# Designing a minibinder for shikimate kinase

The target is shikimate kinase from Alphaproteobacteria.

Target sequence: MIISLNGWPGVGKLTVGLELADILEGRLLDSHTLFNVAITLTDYRSSEYYDVARRVRDIAFEYVLRLAPSVPVILTNVIATGGPSGFAEEHWQAVCHLARDRKCHLYSATLDCEPDEQVRRMALPSRRAHKKLLSPTIMPELRRTRFLFDDGADYRNTFDNSGSDPHATAVEIASWVRVTLPL

Starting binder: MRELIDFLVYVLVYRPDDPFFSEIIAELAAAYLRKEEGYSPEEIEEFKRELRERLNRALRRRR

Predicted complex (target, then binder):
């Protein structure tokens, strides 16, 4: 199986993903791993940045295909509408193609948490910036005008990670994946 | 403008979340500056340029 943990920054994708990989005896390949070479060696969001990111993704996905088919692979993503580059859509199609090439099911687990908790977890640097940007305008506008998507996944669900226990959330996801296994 | 850029640099560099989010939040911040602060198209382009330059510097130093 391939599991995509999708969600806005601050909802706990990495911590839940680590716990989930342990529970399922799988491999976590988080999105930051795919972009570190591009971040280091190119100008942020340049055409070269995206080209390097695609090349690293191609290599990483080739090695996912080399894992035994029974090994769960867990990805973390922010697959959402409204990015002018179109890279989120392209990346999601690459994930869908990976699952087809691997001949396994693609699960999309969308993580969410209470908006106030999400803001707190983002560890904002100043009270002025927080008040101007997150509380009254930009974060509510993000949630109103941009949409996470996972069309093309075989199984889709949403999980609340507002609590302080990412292990409990990972157990819920593991239970969901296990009950949806094909007969 | 500078406080907004400092905030965005902090969020995007210190929170190693998916870089897809950076372009979404930059567009929302630009829309805010245009609508609520009356920024011209030229001022919006300066904001985007300064944000990119600051992000490049901060991301490379974070190593």
């Amino acid at each position: 199986m391939i599991i995509s943990l999708n969600g806005w920054p601050g909802v706990g994708k990495l911590t839940v993903g680590l716990e989930l990989a342990d529970i399922l005896e799988g491999r976590l390949l988080d999105s930051h791993t795919l972009f570190n070479v591009a971040i280091t060696l190119t100008d942020y969001r340049s055409s070269e940045y995206y080209d390097v990111a695609r090349r690293v993704r191609d290599i990483a996905f080739e090695y996912v295909l080399r894992l035994a088919p029974s090994v769960p692979v867990i990805l973390t993503n922010v697959i959402a509408t409204g990015g002018p580059s179109g890279f989120a859509e392209e990346h999601w199609q690459a994930v869908c193609h990976l699952a087809r090439d691997r001949k396994c099911h693609l699960y999309s687990a969308t993580l969410d948490c209470e908006p106030d908790e999400q803001v707190r977890r983002m560890a904002l640097p100043s009270r002025r910036a927080h008040k101007k940007l997150l509380s009254p305008t930009i974060m509510p506008e993000l949630r109103r005008t941009r949409f996470l998507f996972d069309d093309g996944a075989d199984y889709r669900n949403t999980f609340d990670n507002s609590g302080s226990d990412p292990h409990a959330t990972a157990v819920e996801i593991a239970s969901w994946v296990r009950v949806t296994l094909p007969l | 403008m500078r406080e907004l850029i400092d905030f965005l640099v902090y969020v995007l560099v210190y929170r190693p979340d998916d870089p897809f989010f950076s372009e979404i939040i930059a567009e929302l911040a630009a829309a805010y500056l245009r609508k609520e602060e009356g920024y011209s198209p030229e001022e919006i382009e300066e904001f985007k340029r300064e944000l990119r330059e600051r992000l490049n510097r901060a991301l490379r130093r974070r190593r």

All structures and outcomes here come from computed predictions, not from measurements of binding.

## D18K + N56S

The binder's loop residue Asp18 grazes target Val78, while Asn56 in helix 3 meets target Asp43 and hydrogen-bonds to the Tyr44 backbone. What do lysine and serine do here?

The modelled interface deteriorates, and the starting binder remains the working design. The mutant cannot be placed reliably, perhaps because of the charge reversal or because serine is too short for the hydrogen bond.

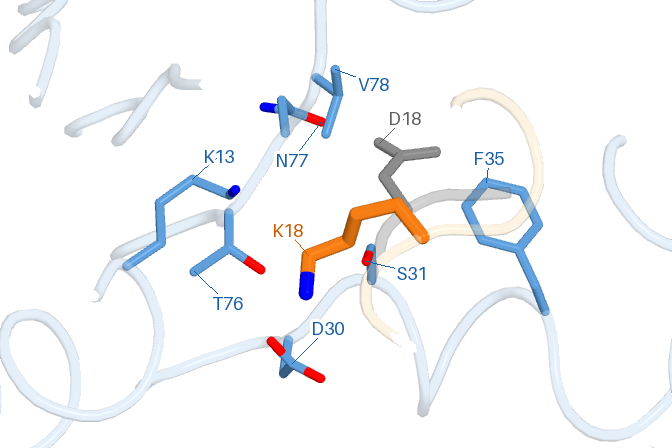
D18K near target Asp30, Phe35 and Val78, with the old side chain gray, the new one orange and target residues blue. In every panel, a dashed line is a polar contact in that particular model; only those that persist from model to model count as bonds in the text.

## P16F + L28V

In the binder, loop residue Pro16 touches target His32, and Leu28 in helix 2 lies against target Ile138, Leu142 and Arg146. How does enlarging one and trimming the other fare?

This mutant is expected to be a much stronger binder and becomes the working design. Phe16 reaches target Pro9, Gly10 and Met122, while Val28 trades Ile138 for Glu141. The ring probably buries more nonpolar surface, though either mutation could contribute.

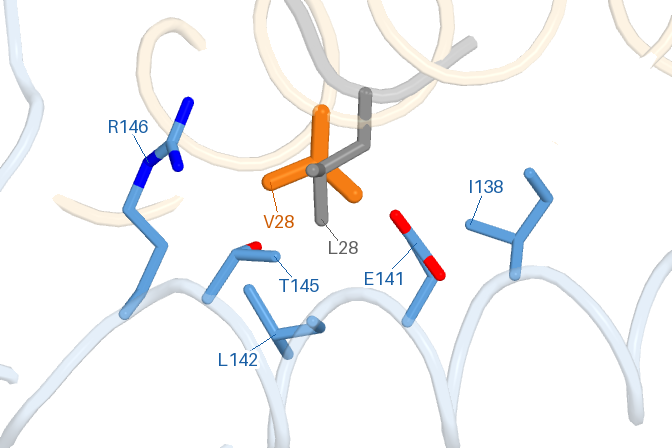
L28V beside target Glu141, Leu142 and Arg146.

## F21L + A29N

On binder helix 2, Phe21 nestles against target Trp8, Pro9 and Leu142, and Ala29 skims target Ile138. Can leucine and asparagine stand in?

The modelled interface deteriorates sharply, with no dependable placement. Losing an aromatic ring and adding a polar group beside a hydrophobic residue are both plausible causes.

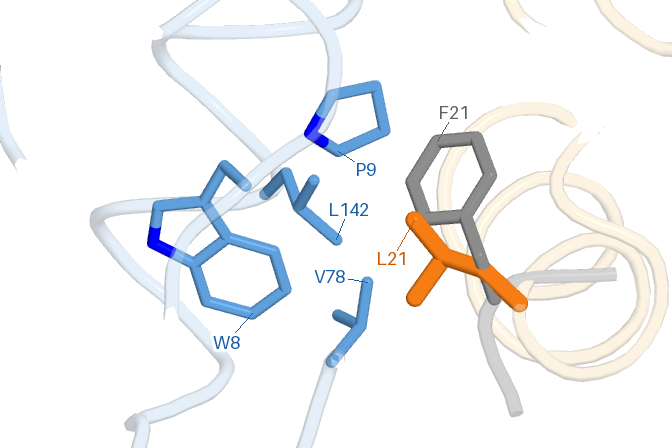
F21L among target Trp8, Pro9 and Leu142.

## V28R + N56E

Binder Val28 contacts target Glu141, Leu142 and Arg146; binder Asn56 meets target Asp43 and Tyr44. What happens when both become charged?

A much weaker binder is expected, and its position is uncertain. Each mutation may bring like charges together: arginine near target Arg146, glutamate near target Asp43.

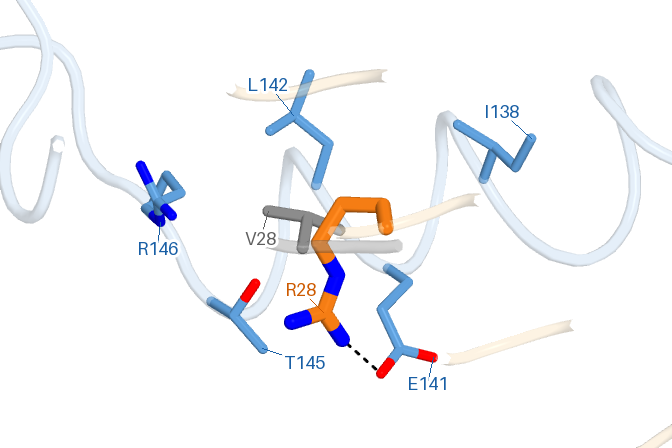
V28R with target Glu141, Leu142 and Arg146.

## R15K + I25Q

Arg15 in binder helix 1 brushes target Arg121 and Met122, while Ile25 in helix 2 rests on target Ile138 and Leu142. How do lysine and glutamine compare?

The modelled interface deteriorates badly, yielding no trustworthy arrangement. Lysine preserves the charge, so the likelier problem is polar glutamine on a hydrophobic patch.

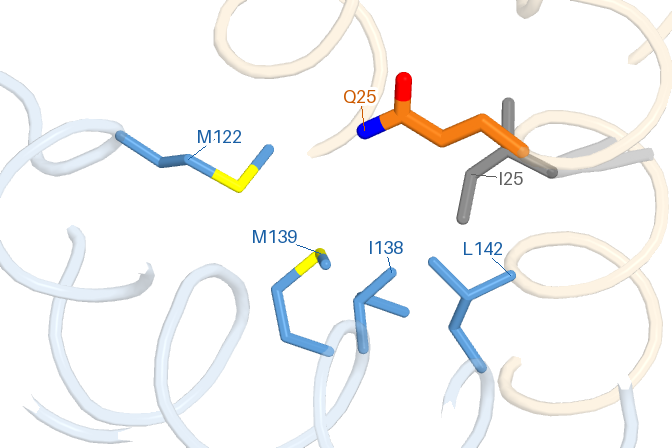
I25Q near target Ile138 and Leu142.

## D17P + F20V

The binder's loop residue Asp17 touches target Ile39 and makes a backbone hydrogen bond to His32. Binder Phe20, in helix 2, sits among target Phe35, Val78, Ile79, Phe87, Ala88 and His91. What follows from proline and valine?

The modelled interface improves, and both mutations join the working design. Pro17 lies against target His32 and Ile39, while Val20 keeps only Val78 and Ala88. Proline may stiffen the loop, or valine may relieve crowding.

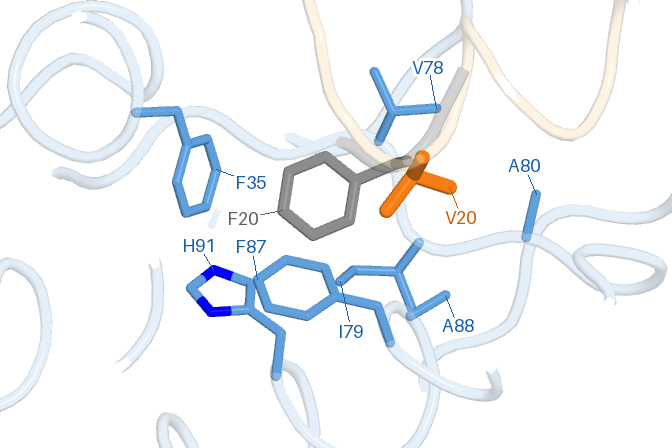
F20V amid target Phe35, Val78, Phe87 and Ala88.

## R15Q + I24T

Binder Arg15 now hydrogen-bonds to the backbone of target Arg121 and Met122. Binder Ile24, in helix 2, contacts target Trp8, Ala80 and Arg146. Do glutamine and threonine suit these sites?

This mutant is expected to be a weaker binder. Gln15 keeps only the Met122 hydrogen bond, and Thr24 loses Ala80. Smaller, more polar threonine may fill its site less well.

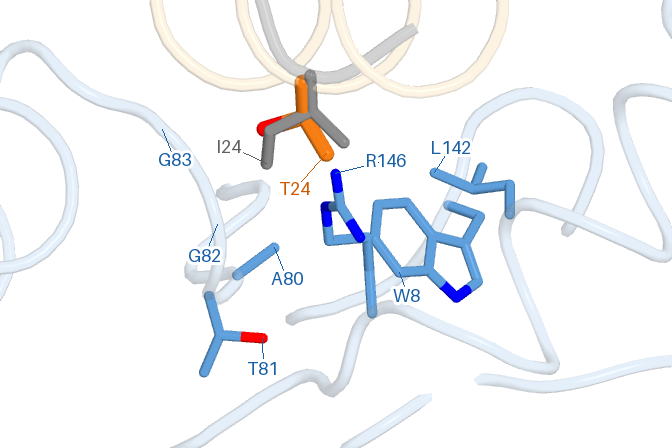
I24T beside target Trp8, Ala80 and Arg146.

## E3I + F16L

Glu3 in binder helix 1 touches target Leu133, and binder Phe16 covers target Pro9, Gly10 and Met122. What do isoleucine and leucine bring?

The modelled interface deteriorates greatly. Ile3 still meets Leu133, but Leu16 retains only Pro9, suggesting that the ring's reach matters.

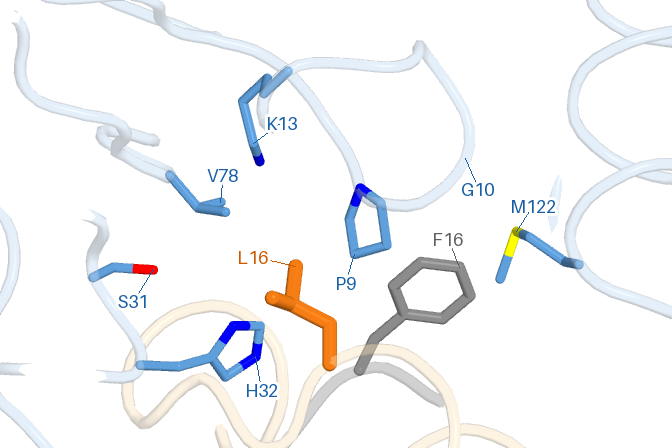
F16L near target Pro9, Gly10 and Met122.

## Y10R + L59A

Tyr10 in binder helix 1 lightly contacts target Met122, Leu124 and His130; Leu59 in helix 3 touches target Ile39. What is the effect of arginine and alanine?

The modelled interface holds about steady, and neither mutation is kept. Arg10 grazes target Pro125 and Ala59 still reaches Ile39, so both positions seem peripheral.

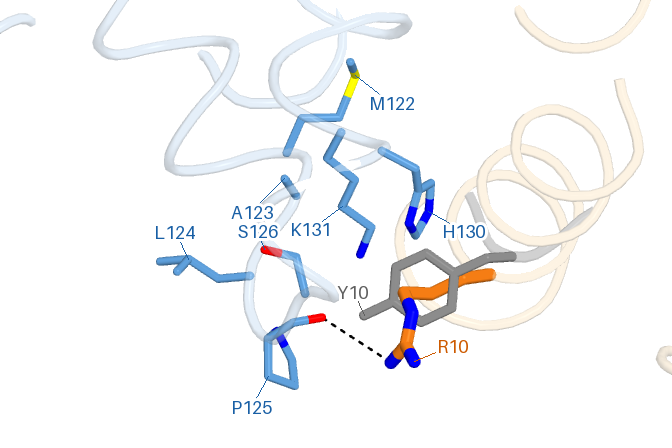
Y10R with target Met122, Leu124, Pro125 and His130.

## F16W + F21R

Binder Phe16 and Phe21 both contact target Pro9 and Met122, with Phe21 also against Trp8. How do tryptophan and arginine fare?

Expect a far weaker binder, with no reliable docking. Arginine probably carries charge into a hydrophobic site, and tryptophan may be too bulky.

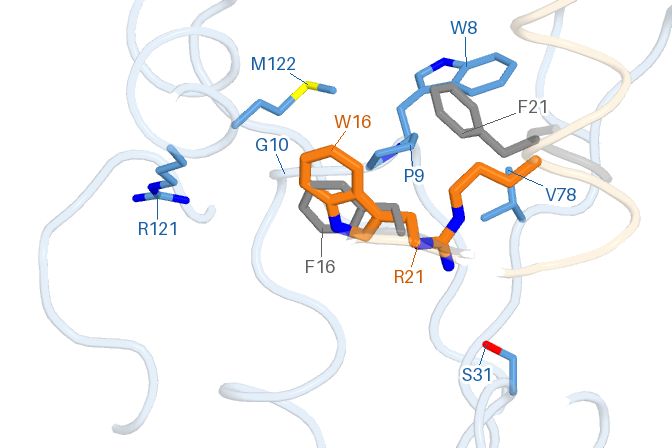
F21R and F16W around target Trp8, Pro9 and Met122.

## E23R

Glu23 in binder helix 2 lies by target Arg45, Gly83 and Pro84 and hydrogen-bonds to Tyr50 and Ser85. What does reversing its charge do?

The modelled interface deteriorates severely. Arg23 loses those hydrogen bonds and sits close to the positive target Arg45. This lone mutation suggests that the site needs an acidic hydrogen-bond acceptor.

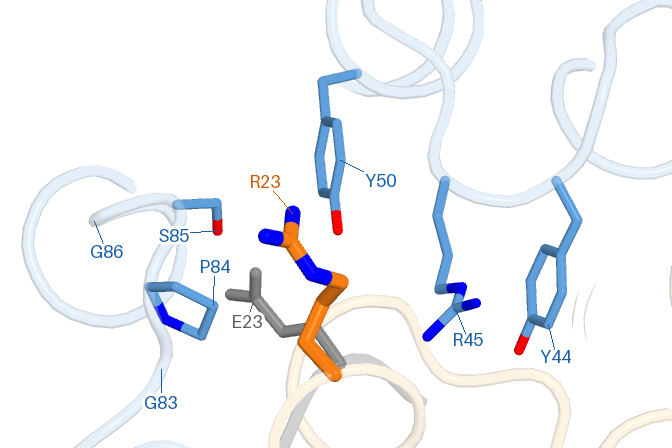
E23R among target Arg45, Tyr50 and Ser85.

## E3D + I24R

Binder Glu3 meets target Leu133, and binder Ile24 sits against target Trp8, Ala80 and Arg146. What comes of shortening the first and making the second long and basic?

The mutant is expected to be a much weaker binder. Asp3 only brushes target His130. Arg24 hydrogen-bonds to the backbone of target Ala80 and Thr81, but crowding and repulsion from Arg146 may outweigh that.

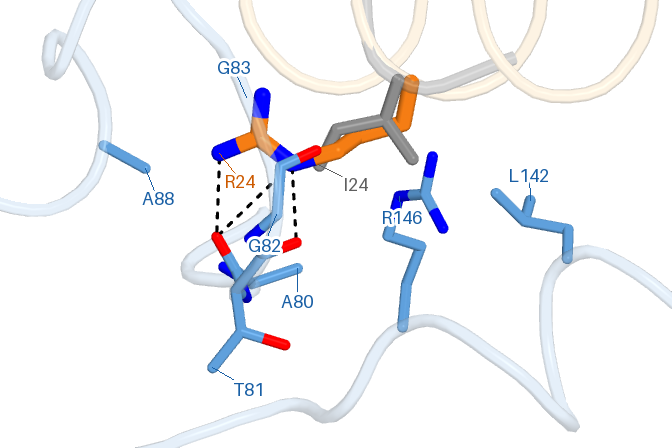
I24R near target Ala80, Thr81 and Arg146.

## I24F

Again, binder Ile24 contacts target Trp8, Ala80 and Arg146. How does an uncharged ring fit?

Here the modelled interface deteriorates steeply. Phe24 adds contacts with target Thr81, Gly82 and Gly83, but binder Ile25 loses target Leu142 and binder Val28 loses Arg146. The ring may wedge helix 2 away.

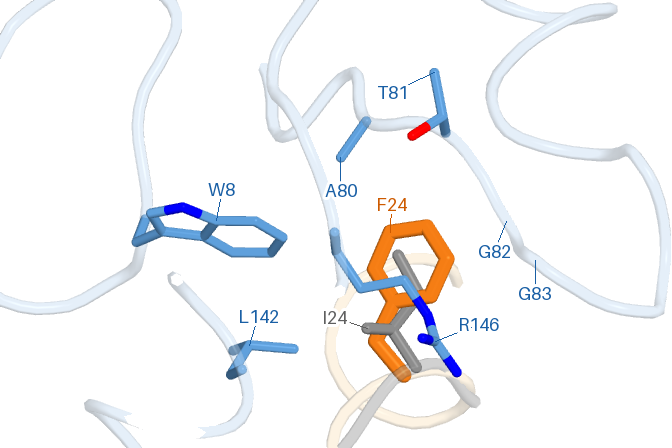
I24F with target Trp8, Ala80, Gly82 and Arg146.

## R15A + L59F

Binder Arg15 hydrogen-bonds to the backbone of target Arg121 and Met122, and binder Leu59 touches target Ile39. What changes with alanine and phenylalanine?

Predicted binding is essentially unchanged, so the working design stays. Ala15 loses the hydrogen bonds, and Phe59 keeps Ile39. Arg15 appears dispensable, which points toward positions 25 and 24 in the earlier mutants that also changed it.

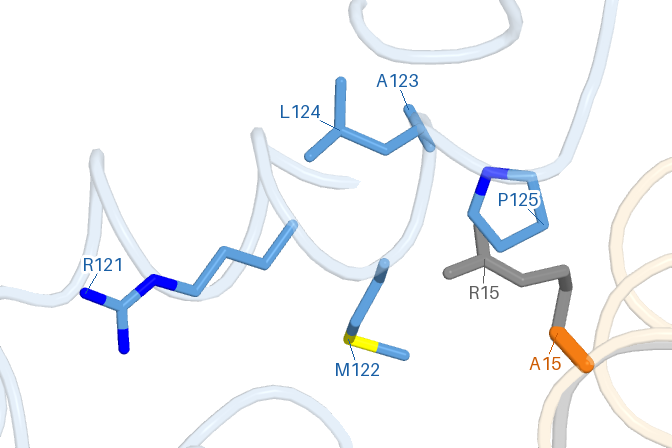
R15A beside target Arg121 and Met122.

## Y32L

Tyr32 in binder helix 2 leans on target Thr137 and Ile138. How does leucine compare?

This mutant is expected to be a stronger binder and becomes the working design. Leu32 contacts target Ile138 and Glu141, and binder Glu3 gains hydrogen bonds to target Ser135 and the Leu134 backbone. The smaller side chain may let helix 1 settle differently.

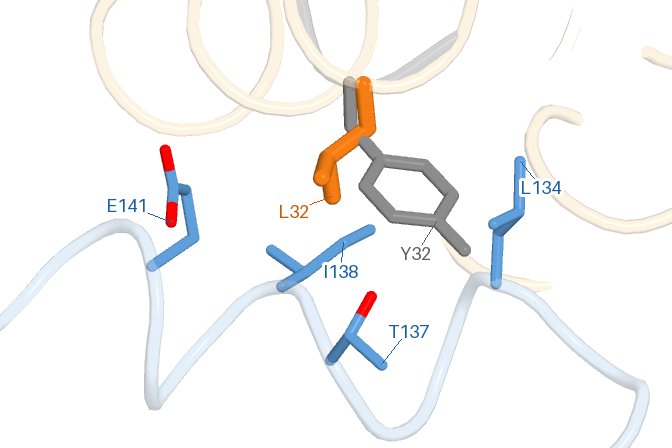
Y32L near target Thr137, Ile138 and Glu141.

## L4M + E23S

Leu4 in binder helix 1 contacts target Leu134, Ser135 and Ile138. Binder Glu23 now forms a salt bridge with target Arg45 and hydrogen-bonds to Ser85. Can methionine and serine take their places?

The modelled interface deteriorates heavily. Met4 keeps only Leu134, while Ser23 loses the salt bridge and hydrogen bonds. That fits a need for glutamate, though methionine may share the blame.

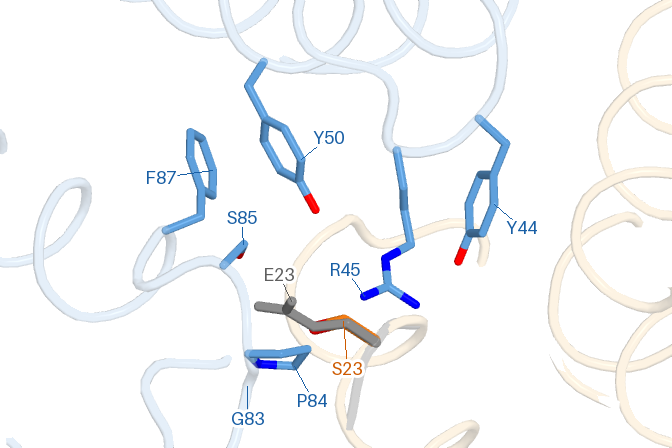
E23S with target Arg45, Pro84 and Ser85.

## V28K + R60K

Binder Val28 rests against target Glu141, Leu142 and Arg146, and Arg60 in helix 3 forms a salt bridge with target Asp43. What does lysine do at each?

A far weaker binder is expected. Lys60 preserves the salt bridge. Lys28 hydrogen-bonds to target Thr145 but approaches the positive Arg146, making it the likelier cause.

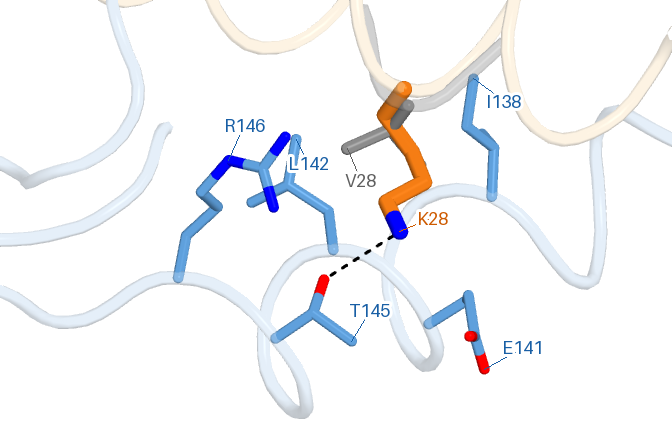
V28K beside target Glu141, Thr145 and Arg146.

## A29K

Binder Ala29 makes only glancing contact with target Ile138. What does a long, charged side chain do there?

The modelled interface deteriorates. Lys29 contacts Ile138 more fully, but binder Glu3 loses its hydrogen bonds to the backbone of target Leu134 and Ser135. The added bulk may displace helix 1.

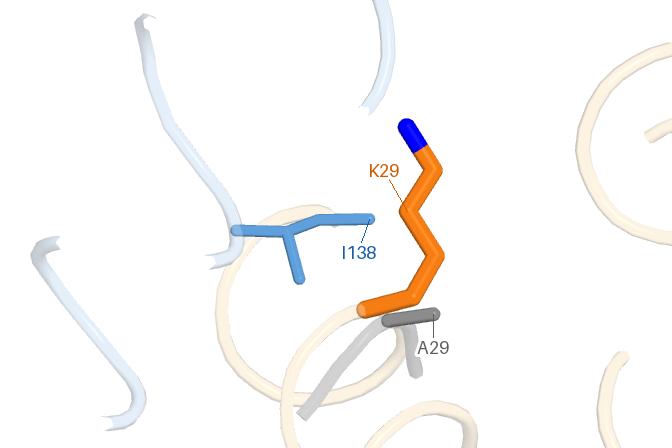
A29K next to target Ile138.

## The final design

The best design carries P16F + D17P + F20V + L28V + Y32L. It is expected to be a much stronger binder than the start, with a confidently modelled interface.

Final binder: MRELIDFLVYVLVYRFPDPVFSEIIAEVAAALLRKEEGYSPEEIEEFKRELRERLNRALRRRR

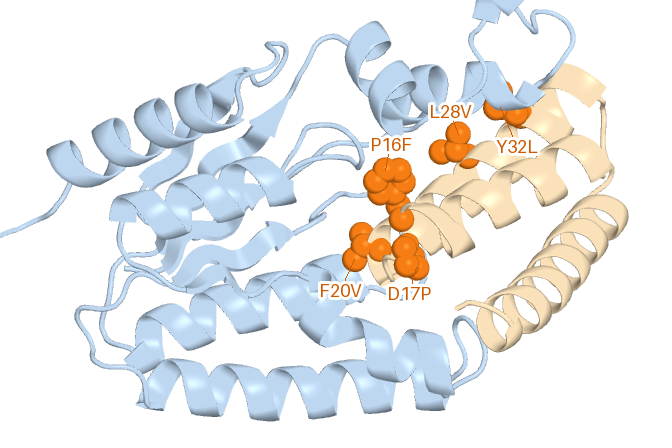
The whole final complex, with the target pale blue, the binder pale orange and side chains that differ from the start as orange spheres.

## What this target wants

The predictions favor an interface carried by binder helix 2 and the preceding loop. Glu23 has direct support, pairing with target Arg45 and Ser85. So does Ile24, whose site by target Trp8 and Ala80 seems to suit a medium-sized hydrophobic side chain.

Paired mutations suggest phenylalanine at binder positions 16 and 21, against target Pro9, and proline at 17 together with valine at 20. Along target Ile138 and Leu142, the predictions favor the binder's aliphatic Ile25, Val28 and Leu32, with a small Ala29. Binder positions 10, 15 and 59 appear tolerant.

They disfavor positive charge near target Arg45 or Arg146, polar groups on the hydrophobic patches, and extra bulk at binder positions 24 and 29, even when it adds contacts.